Scientist: The most distinctive residue at this site is a tryptophan on a helix of the target, intracellular protease 1 from Methanomassiliicoccales. The binder is an antibody Fv, with heavy chain (HC) and light chain (LC) each numbered sequentially.

Target: MDGEARILYLLYDGYAGFELVFVANNLANFNTATVGFGRQPCRSLENLRTVVDMDVEDIDPSKIDLLVIPGGHPSEIVKDPSLGNKVHAFLGKVREIDRRGGKLAAICGGPQWLALAGVLKGRRCTYSLERPGPEFEGAAFTGEYLTVDRNIITAQGQAYAEFAVEMGRQTGVYSREEDAQSDLDWLRDRKRDRC

Starting design: VH: EVQLVESGPALVKPTQTLTLTCSFSGFSMSDKKSIFSWIRQPPGKALEWLALINFRAFKVYITYSSSLKTRLTISKDTSKSQVVLTMTNMDPVDTATYYCARPDKQLMFYPRGFALWGRGTLVTVSS VL: QPVLTQPPSASGTPGQRVTISCSGSSSDIESIYVSWYQQVPGTAPKLLIYGNDERPSGVPDRFSGSKSATSASLAISGLQSEDEADYYCAASDKSLGNPMVFGGGTKLTVL

This is the structural model for those sequences.
Amino acid sequence: MDGEARILYLLYDGYAGFELVFVANNLANFNTATVGFGRQPCRSLENLRTVVDMDVEDIDPSKIDLLVIPGGHPSEIVKDPSLGNKVHAFLGKVREIDRRGGKLAAICGGPQWLALAGVLKGRRCTYSLERPGPEFEGAAFTGEYLTVDRNIITAQGQAYAEFAVEMGRQTGVYSREEDAQSDLDWLRDRKRDRC
Amino acid sequence: EVQLVESGPALVKPTQTLTLTCSFSGFSMSDKKSIFSWIRQPPGKALEWLALINFRAFKVYITYSSSLKTRLTISKDTSKSQVVLTMTNMDPVDTATYYCARPDKQLMFYPRGFALWGRGTLVTVSS
Amino acid sequence: QPVLTQPPSASGTPGQRVTISCSGSSSDIESIYVSWYQQVPGTAPKLLIYGNDERPSGVPDRFSGSKSATSASLAISGLQSEDEADYYCAASDKSLGNPMVFGGGTKLTVL
């Protein structure tokens, strides 16, 4: 039916909200939804409460074009035994999105979710984790601010602007590459708009 | 229900400036961050793309048909829910039905097509 | 800007399958997305196919699109009298300079 979300934002307690809001700016006119481990509101790292539209268990991976995963501390969610079934379901959804060629984008500590799903094996990626665990075995850490490897997009947390502009590239927001670069320059430079 | 409606003069004299307005309604606040295009069709002839204004990105980007760019100006006033096209130095060959169009949210990527069109407005350029 | 070429006309009888082609220069179309529009005389164009082969909600599955390296095609199976219309291909590619280029159109007659 028209209006079904094809772009999802993962929310979980302690997620880094600043890493999502610039992405949301570029994707605002698409059908998007927030997903969480349960439908209760999530509290961001910045102490903002956000609505969760749907439970991760209800994701239909055959309909998802892009899943956006913010930073935070995934281990705090994984270690909560009351969330074990939901975590297991979510990782299965990530694997199926990957298998079908759907886009998976993760920033800062968010790539840990992709690693836990096993979708980073044989992939180039970047992240902001001091001690990546064994879930990252088989992944090639690039150290770049942002890495695109086929359907998988990863970024370091300080690259929030580059990440947001890349989401615009991946979804067709920009007609020309020079427009994408102009957006990035605007976000990073102190130059005023001249219209 | 989402709608686009073109309005403007039905008759314009040669050399005059044409101003067309596309009014949109039934849109959410997030639809202020969309893409709009103007396309024309001379009677019995093919569709011709004219101009695009992109409010989806962080900045506003405007692109004009390369053959007509010196004659065209496009702007958007989101507070009035309107997109405006101005075309200078009108000539009888510019007689056409003028359409505004935009993508639908279900058609997620701009290059994949314009699903939503206005009804069109016929502009005749004659004495 | 005549980048896309379509036959000016096509015809078929009810129940038949008709194909309408859309071609550019030898390699122009390989890296771009093609869309198709139906236009009944006196009305605005209607999007039939986007992304080379995808149908928007509400378009019957007897309309299908395909693309090769040098051309794109719209196929209409189970032809019906209401399919009599003009059909336009359109392409969009960051390298083309214009966000949208239309073909010259094909008038389909249902005999």

How does the binder meet it?

Colleague: HC F58, in CDR-H2, lies against that tryptophan, target W186. CDR-H1 sits by target N29, and CDR-H3 reaches toward target F30 and D65. All structures and binding outcomes here are computer predictions, not measurements.

Scientist: What happens with HC A57Q and Y61A, both in CDR-H2?

Colleague: HC A57 rests on target Y174, while HC Y61 lies along target D179, S182 and D183, hydrogen bonding to both aspartates. This mutant is expected to be a much weaker binder, with no reliable placement on the target. Alanine removes the ring and hydroxyl, and glutamine may crowd a tight spot.

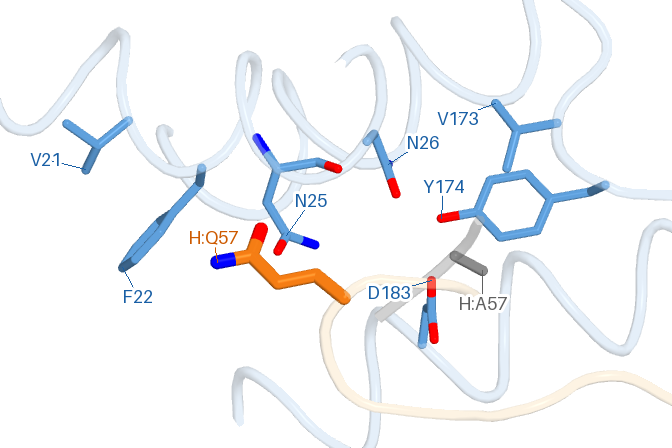
HC A57Q is overlaid on the earlier pose near target V173 and Y174, with the old side chain gray, the new one orange and target residues blue. These views use one predicted model apiece and draw its polar contacts as dashes; some don't hold up in repeat predictions, and the text doesn't count them.

Scientist: And HC K59N with Y61L?

Colleague: HC K59, also in CDR-H2, packs on target W186 and hydrogen bonds to S182 and, through its backbone, D183. HC Y61 holds the same stretch. The prediction is a far weaker binder, and its pose is uncertain. Asparagine may be too short to cover the tryptophan, and leucine has no side-chain hydrogen bond to offer.

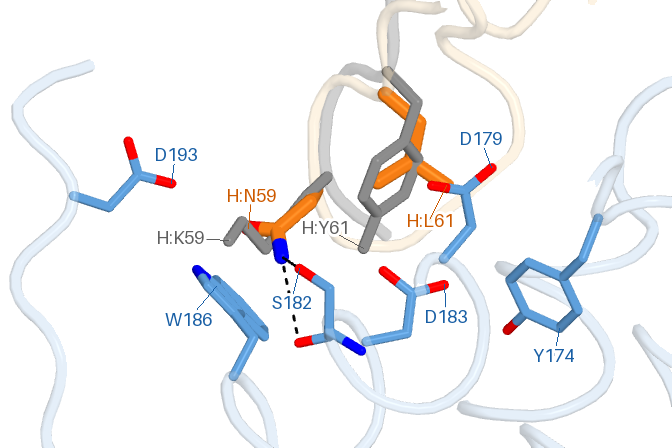
HC K59N and Y61L are shown with target D179, S182, D183 and W186.

Scientist: What about HC N54M and Q106K?

Colleague: HC N54, in CDR-H2, hydrogen bonds to the backbone of target V173. HC Q106, in CDR-H3, bonds to the backbone of target M1 and touches D2. Expect a much weaker binder. No dependable complex emerges, possibly because methionine cannot replace asparagine's bond, though the lysine could also be responsible.

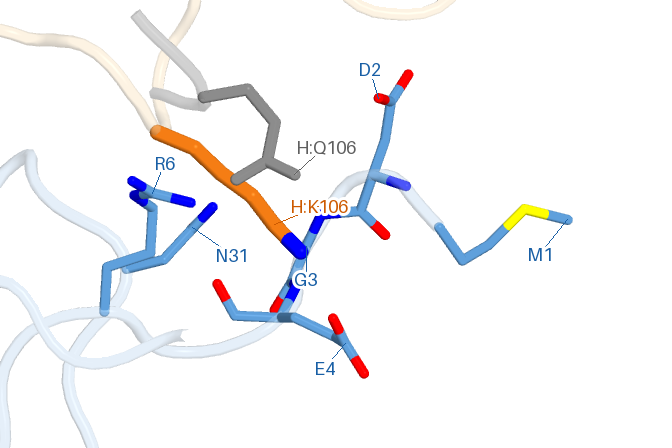
HC Q106K is overlaid on the earlier pose near target M1 and D2.

Scientist: Suppose HC Y61K comes with LC K94N.

Colleague: HC Y61 has its contacts around target D183, whereas LC K94, in CDR-L3, only grazes target Y174 and S175. Together they are expected to make a far weaker binder, without a settled pose. Lysine might seem suited to the aspartates, but their charge may matter less than the tyrosine's shape and hydrogen bonding.

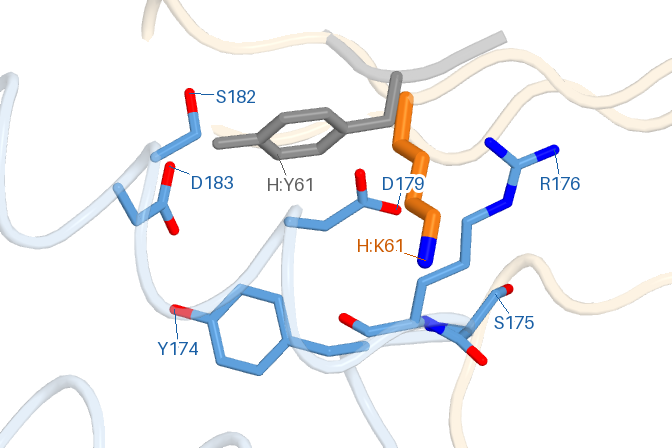
HC Y61K is overlaid on the earlier pose beside target D179, S182 and D183.

Scientist: How about HC M108T and Y110N, in CDR-H3?

Colleague: HC M108 packs against target I7, F30 and D65, and HC Y110 brushes target G172 and S175. This mutant is expected to be a stronger binder and becomes the current lead. HC T108 makes no lasting contact, and HC N110 just skims target T171 and G172. HC R102 also loses its bond to target N29, and HC Q106 its packing on target D2. The contacts don't explain the gain.

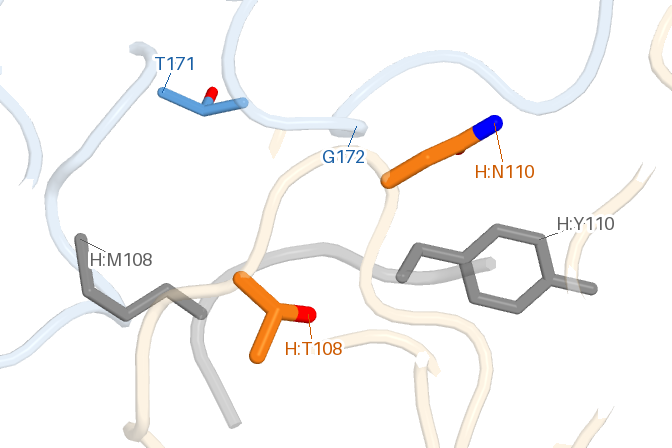
HC M108T and Y110N are shown near target T171 and G172, with the old binder overlaid on the new pose.

Scientist: On that background, what do HC S34D and R56N do?

Colleague: In the current lead, HC S34 in CDR-H1 hydrogen bonds to target N29, and HC R56 in CDR-H2 leans on target V173. A much weaker binder is expected, and the model cannot place it reliably. Aspartate may fit poorly where a small, neutral hydroxyl serves, but the changes cannot be separated.

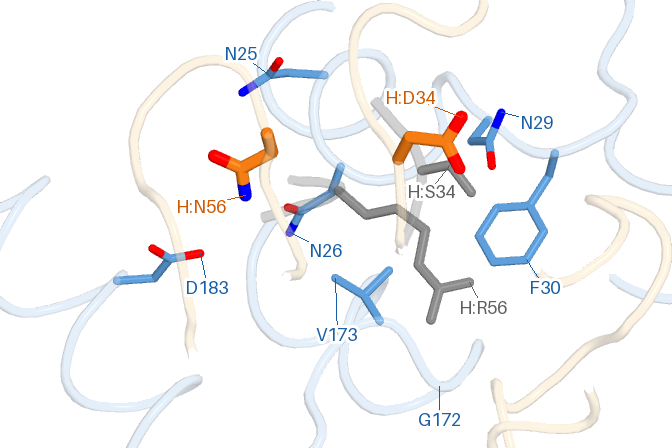
HC S34D and R56N are overlaid on the earlier pose near target N29 and V173.

Scientist: And HC R56G with N110T?

Colleague: These replace the arginine against target V173 and the asparagine skimming target T171 and G172. The result is predicted to be a far weaker binder, with no trustworthy pose. Glycine could loosen CDR-H2, or branched threonine could alter the bend of CDR-H3.

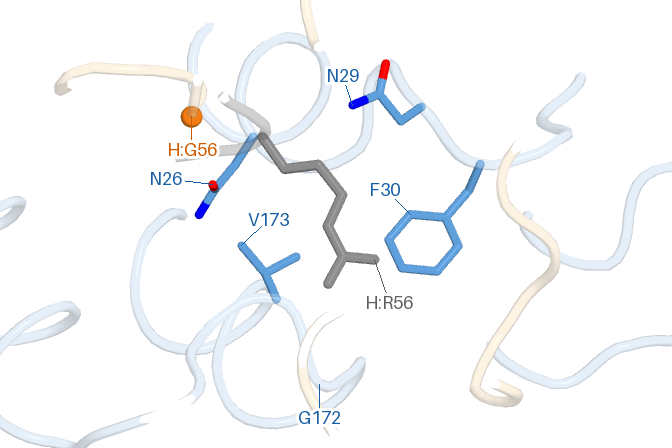
HC R56G is shown with target N29, G172 and V173.

Scientist: What if HC S34Q joins F58D?

Colleague: HC S34 bonds to target N29. HC F58 nestles among target F22, N25, N26, A164, D183, W186 and L187, with its backbone bonded to D183. This should be a much weaker binder, by prediction, and its position is unresolved. Aspartate would put a negative charge in a largely hydrophobic pocket next to target D183, a likely penalty whatever the glutamine does.

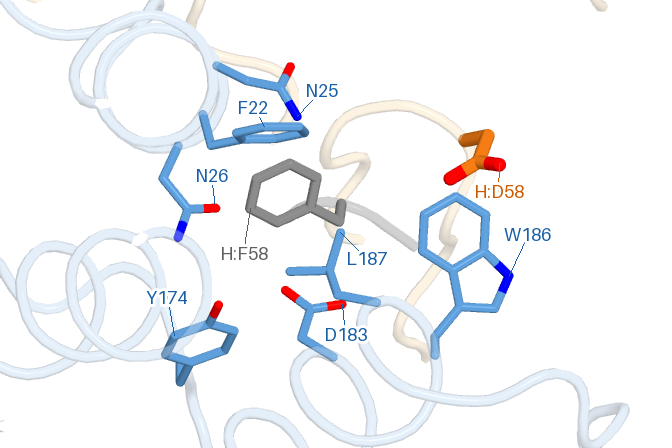
HC F58D is overlaid on the earlier pose among target F22, D183, W186 and L187.

Scientist: Then take HC F58N with Y61K.

Colleague: HC F58 fills that pocket, and HC Y61 now hydrogen bonds to target S182 as well as D179 and D183. The expectation is a far weaker binder, lacking a credible pose. Asparagine is neutral but probably too small and polar for the pocket, although losing the tyrosine could suffice.

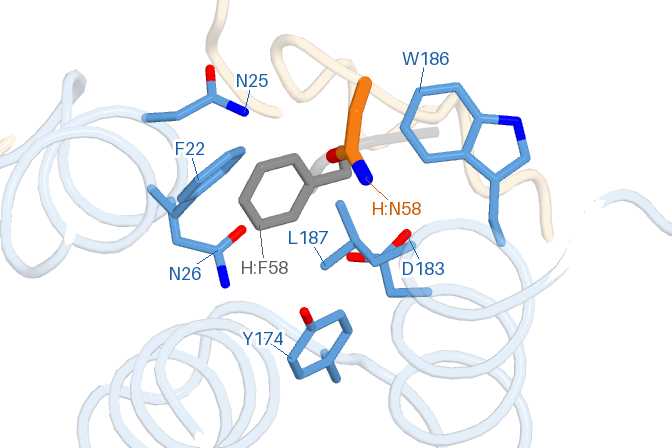
HC F58N is overlaid on the earlier pose among target F22, N26 and W186.

Scientist: What about HC D31F and S34N, in CDR-H1?

Colleague: Both original side chains hydrogen bond to target N29. The pair is expected to give a much weaker binder, and no arrangement is convincing. Phenylalanine cannot make that bond, and asparagine may be too large to stand in for serine.

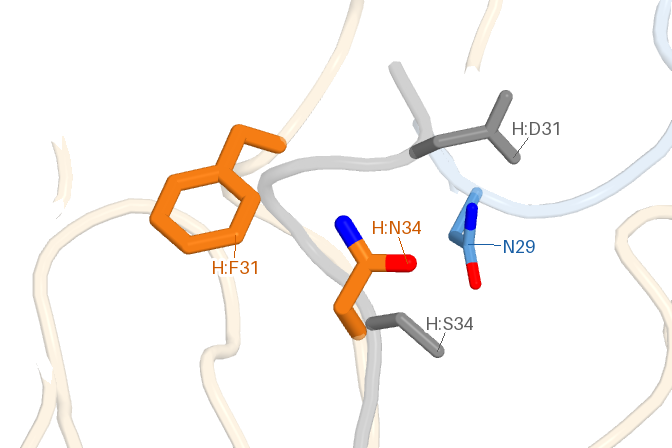
HC D31F and S34N are overlaid on the earlier pose beside target N29.

Scientist: How do HC T108R and F109I fare?

Colleague: HC T108 has no persistent partner, and its neighbour HC F109 packs on target K103. Here a stronger binder is expected, so this becomes the current lead. HC R108 forms a salt bridge with target D65 and packs on R6, despite their like charges. HC I109 settles among target I7, F30, D65, K103 and T171, its backbone bonded to D65. HC N110 gains a backbone bond with target T171. Charge pairing and a compact hydrophobic side chain probably seat the loop together.

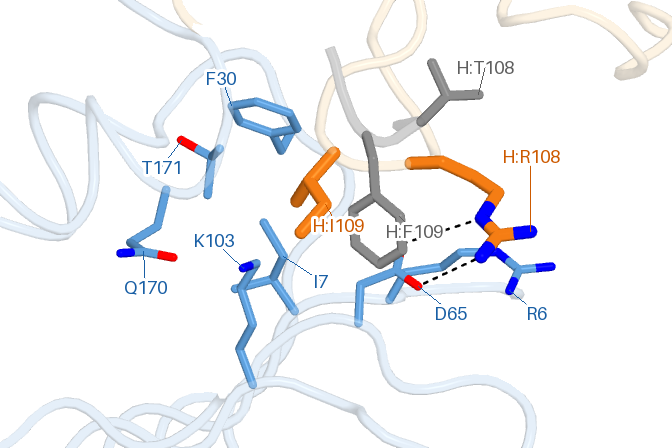
HC T108R and F109I are shown near target R6, I7, F30 and D65, with the old binder overlaid on the new pose.

Scientist: From there, what about HC Y61F with LC L96I?

Colleague: HC Y61 retains its hydrogen bonds, and LC L96, in CDR-L3, packs along target Y174, S175, R176 and E177. Though conservative, the changes are expected to yield a far weaker binder. HC F61 touches target Y174, D179, S182 and D183 but makes no hydrogen bonds. LC I96 loses steady contact, and HC N110 lets go of target T171. Both the hydroxyl and the leucine's shape may matter.

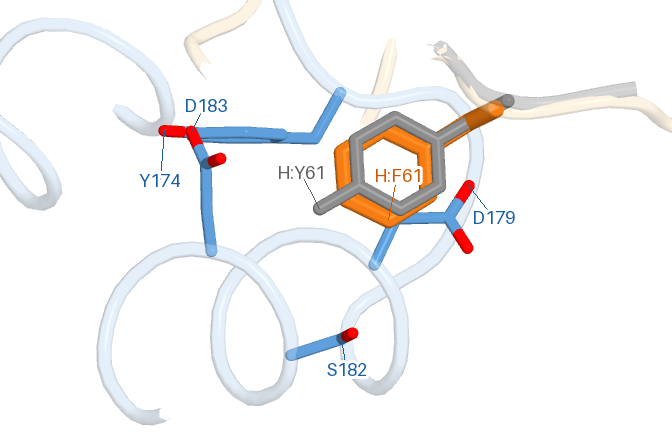
HC Y61F is shown with target Y174, D179, S182 and D183.

Scientist: And HC Y61F with R108D?

Colleague: The tyrosine bonds to the target's D179 to D183 stretch, and the arginine pairs with target D65 beside R6. This combination is predicted to be a much weaker binder, with its pose in doubt. The hydroxyl is gone again, and aspartate would likely repel target D65, even with R6 nearby.

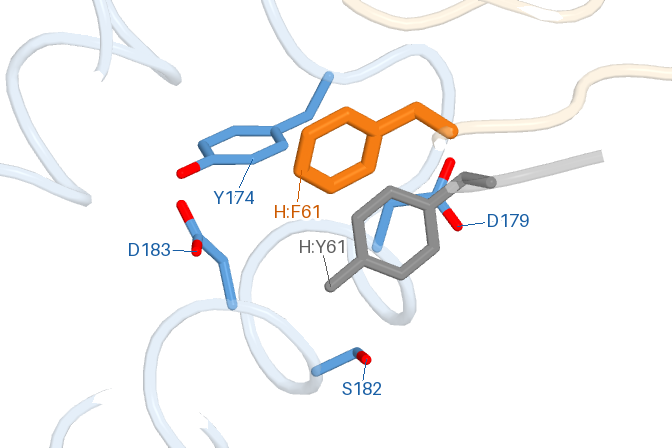
HC Y61F is shown beside target D179, S182 and D183.

Scientist: What do HC I109L and LC G97L do?

Colleague: HC I109 occupies the patch around target I7 and F30, while LC G97, in CDR-L3, lightly touches target S175 and R176. A far weaker binder is the forecast, without a well-defined complex. Leucine's different branching may misfit the patch, or CDR-L3 may need glycine's backbone freedom.

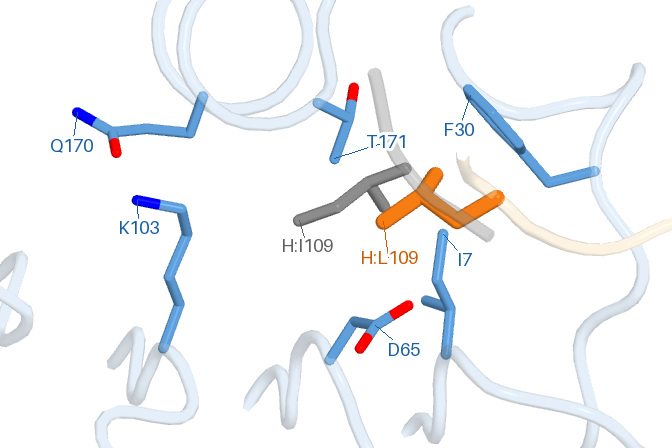
HC I109L is shown among target I7, F30, K103 and T171.

Scientist: How about HC R56S and P111F?

Colleague: HC R56 now packs on target N29 and V173 and bonds to the backbone of G172. HC P111, in CDR-H3, has no regular contact. The mutant is expected to be a stronger binder and takes over as the current lead. HC S56 only brushes target N25, N26, N29 and V173, HC F111 has no steady contact either, and HC S30 loses its backbone bond to target N29. The contacts offer no explanation, though replacing proline might relax CDR-H3.

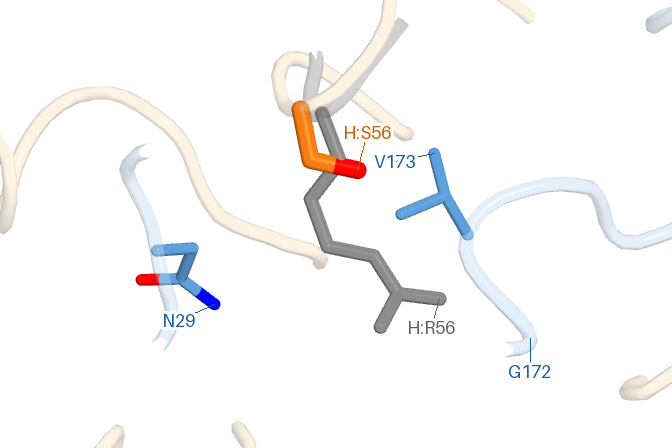
HC R56S is shown with target N29, G172 and V173.

Scientist: And HC Q106R with N110T?

Colleague: HC Q106 scarcely reaches target R6. HC N110 packs on target T171 and hydrogen bonds to the backbones of Q170, T171 and G172. We should expect a much weaker binder. HC R106 packs on target D2 and G3, and its backbone bonds to R6. But HC T110 merely grazes target K103 and Q170, and HC I109 loses its packing on K103. Losing the asparagine's bonds probably outweighs the arginine's additions.

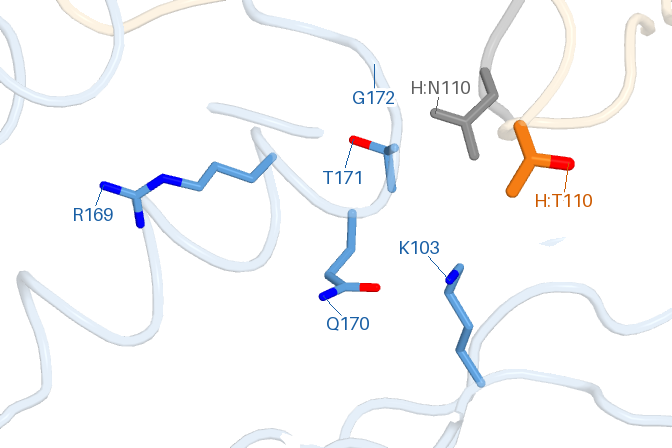
HC N110T is shown with target K103, Q170, T171 and G172.

Scientist: Which design comes out best overall?

Colleague: The one carrying HC R56S, M108R, F109I, Y110N and P111F, with the LC unchanged. It is expected to be a much stronger binder than the start, and its interface is modelled with confidence.

Final design: VH: EVQLVESGPALVKPTQTLTLTCSFSGFSMSDKKSIFSWIRQPPGKALEWLALINFSAFKVYITYSSSLKTRLTISKDTSKSQVVLTMTNMDPVDTATYYCARPDKQLRINFRGFALWGRGTLVTVSS VL: QPVLTQPPSASGTPGQRVTISCSGSSSDIESIYVSWYQQVPGTAPKLLIYGNDERPSGVPDRFSGSKSATSASLAISGLQSEDEADYYCAASDKSLGNPMVFGGGTKLTVL

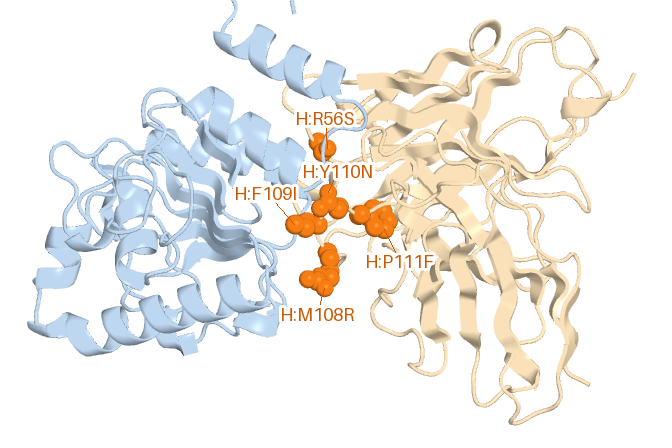
The whole final complex shows the target in pale blue, the binder in pale orange and side chains that differ from the start as orange spheres.

Scientist: So what does this target want?

Colleague: Every mutant pairs two changes, so individual roles are inferred. In CDR-H2, the predictions favor aromatic HC F58 in the pocket by target F22 and W186, long HC K59 across that tryptophan, and HC Y61 offering both ring and hydroxyl near target D183. In CDR-H3, they favor positive HC R108 at target D65, branched hydrophobic HC I109 by target I7 and F30, and HC N110 bonding to the backbone around target T171. LC L96 and G97 add contacts at target R176 and S175.

They argue against polar residues at HC 58, any tested replacement of HC Y61, negative charge at HC 108 and threonine at HC 110. They also favor keeping HC S34 small and the amide of HC N54 beside target V173.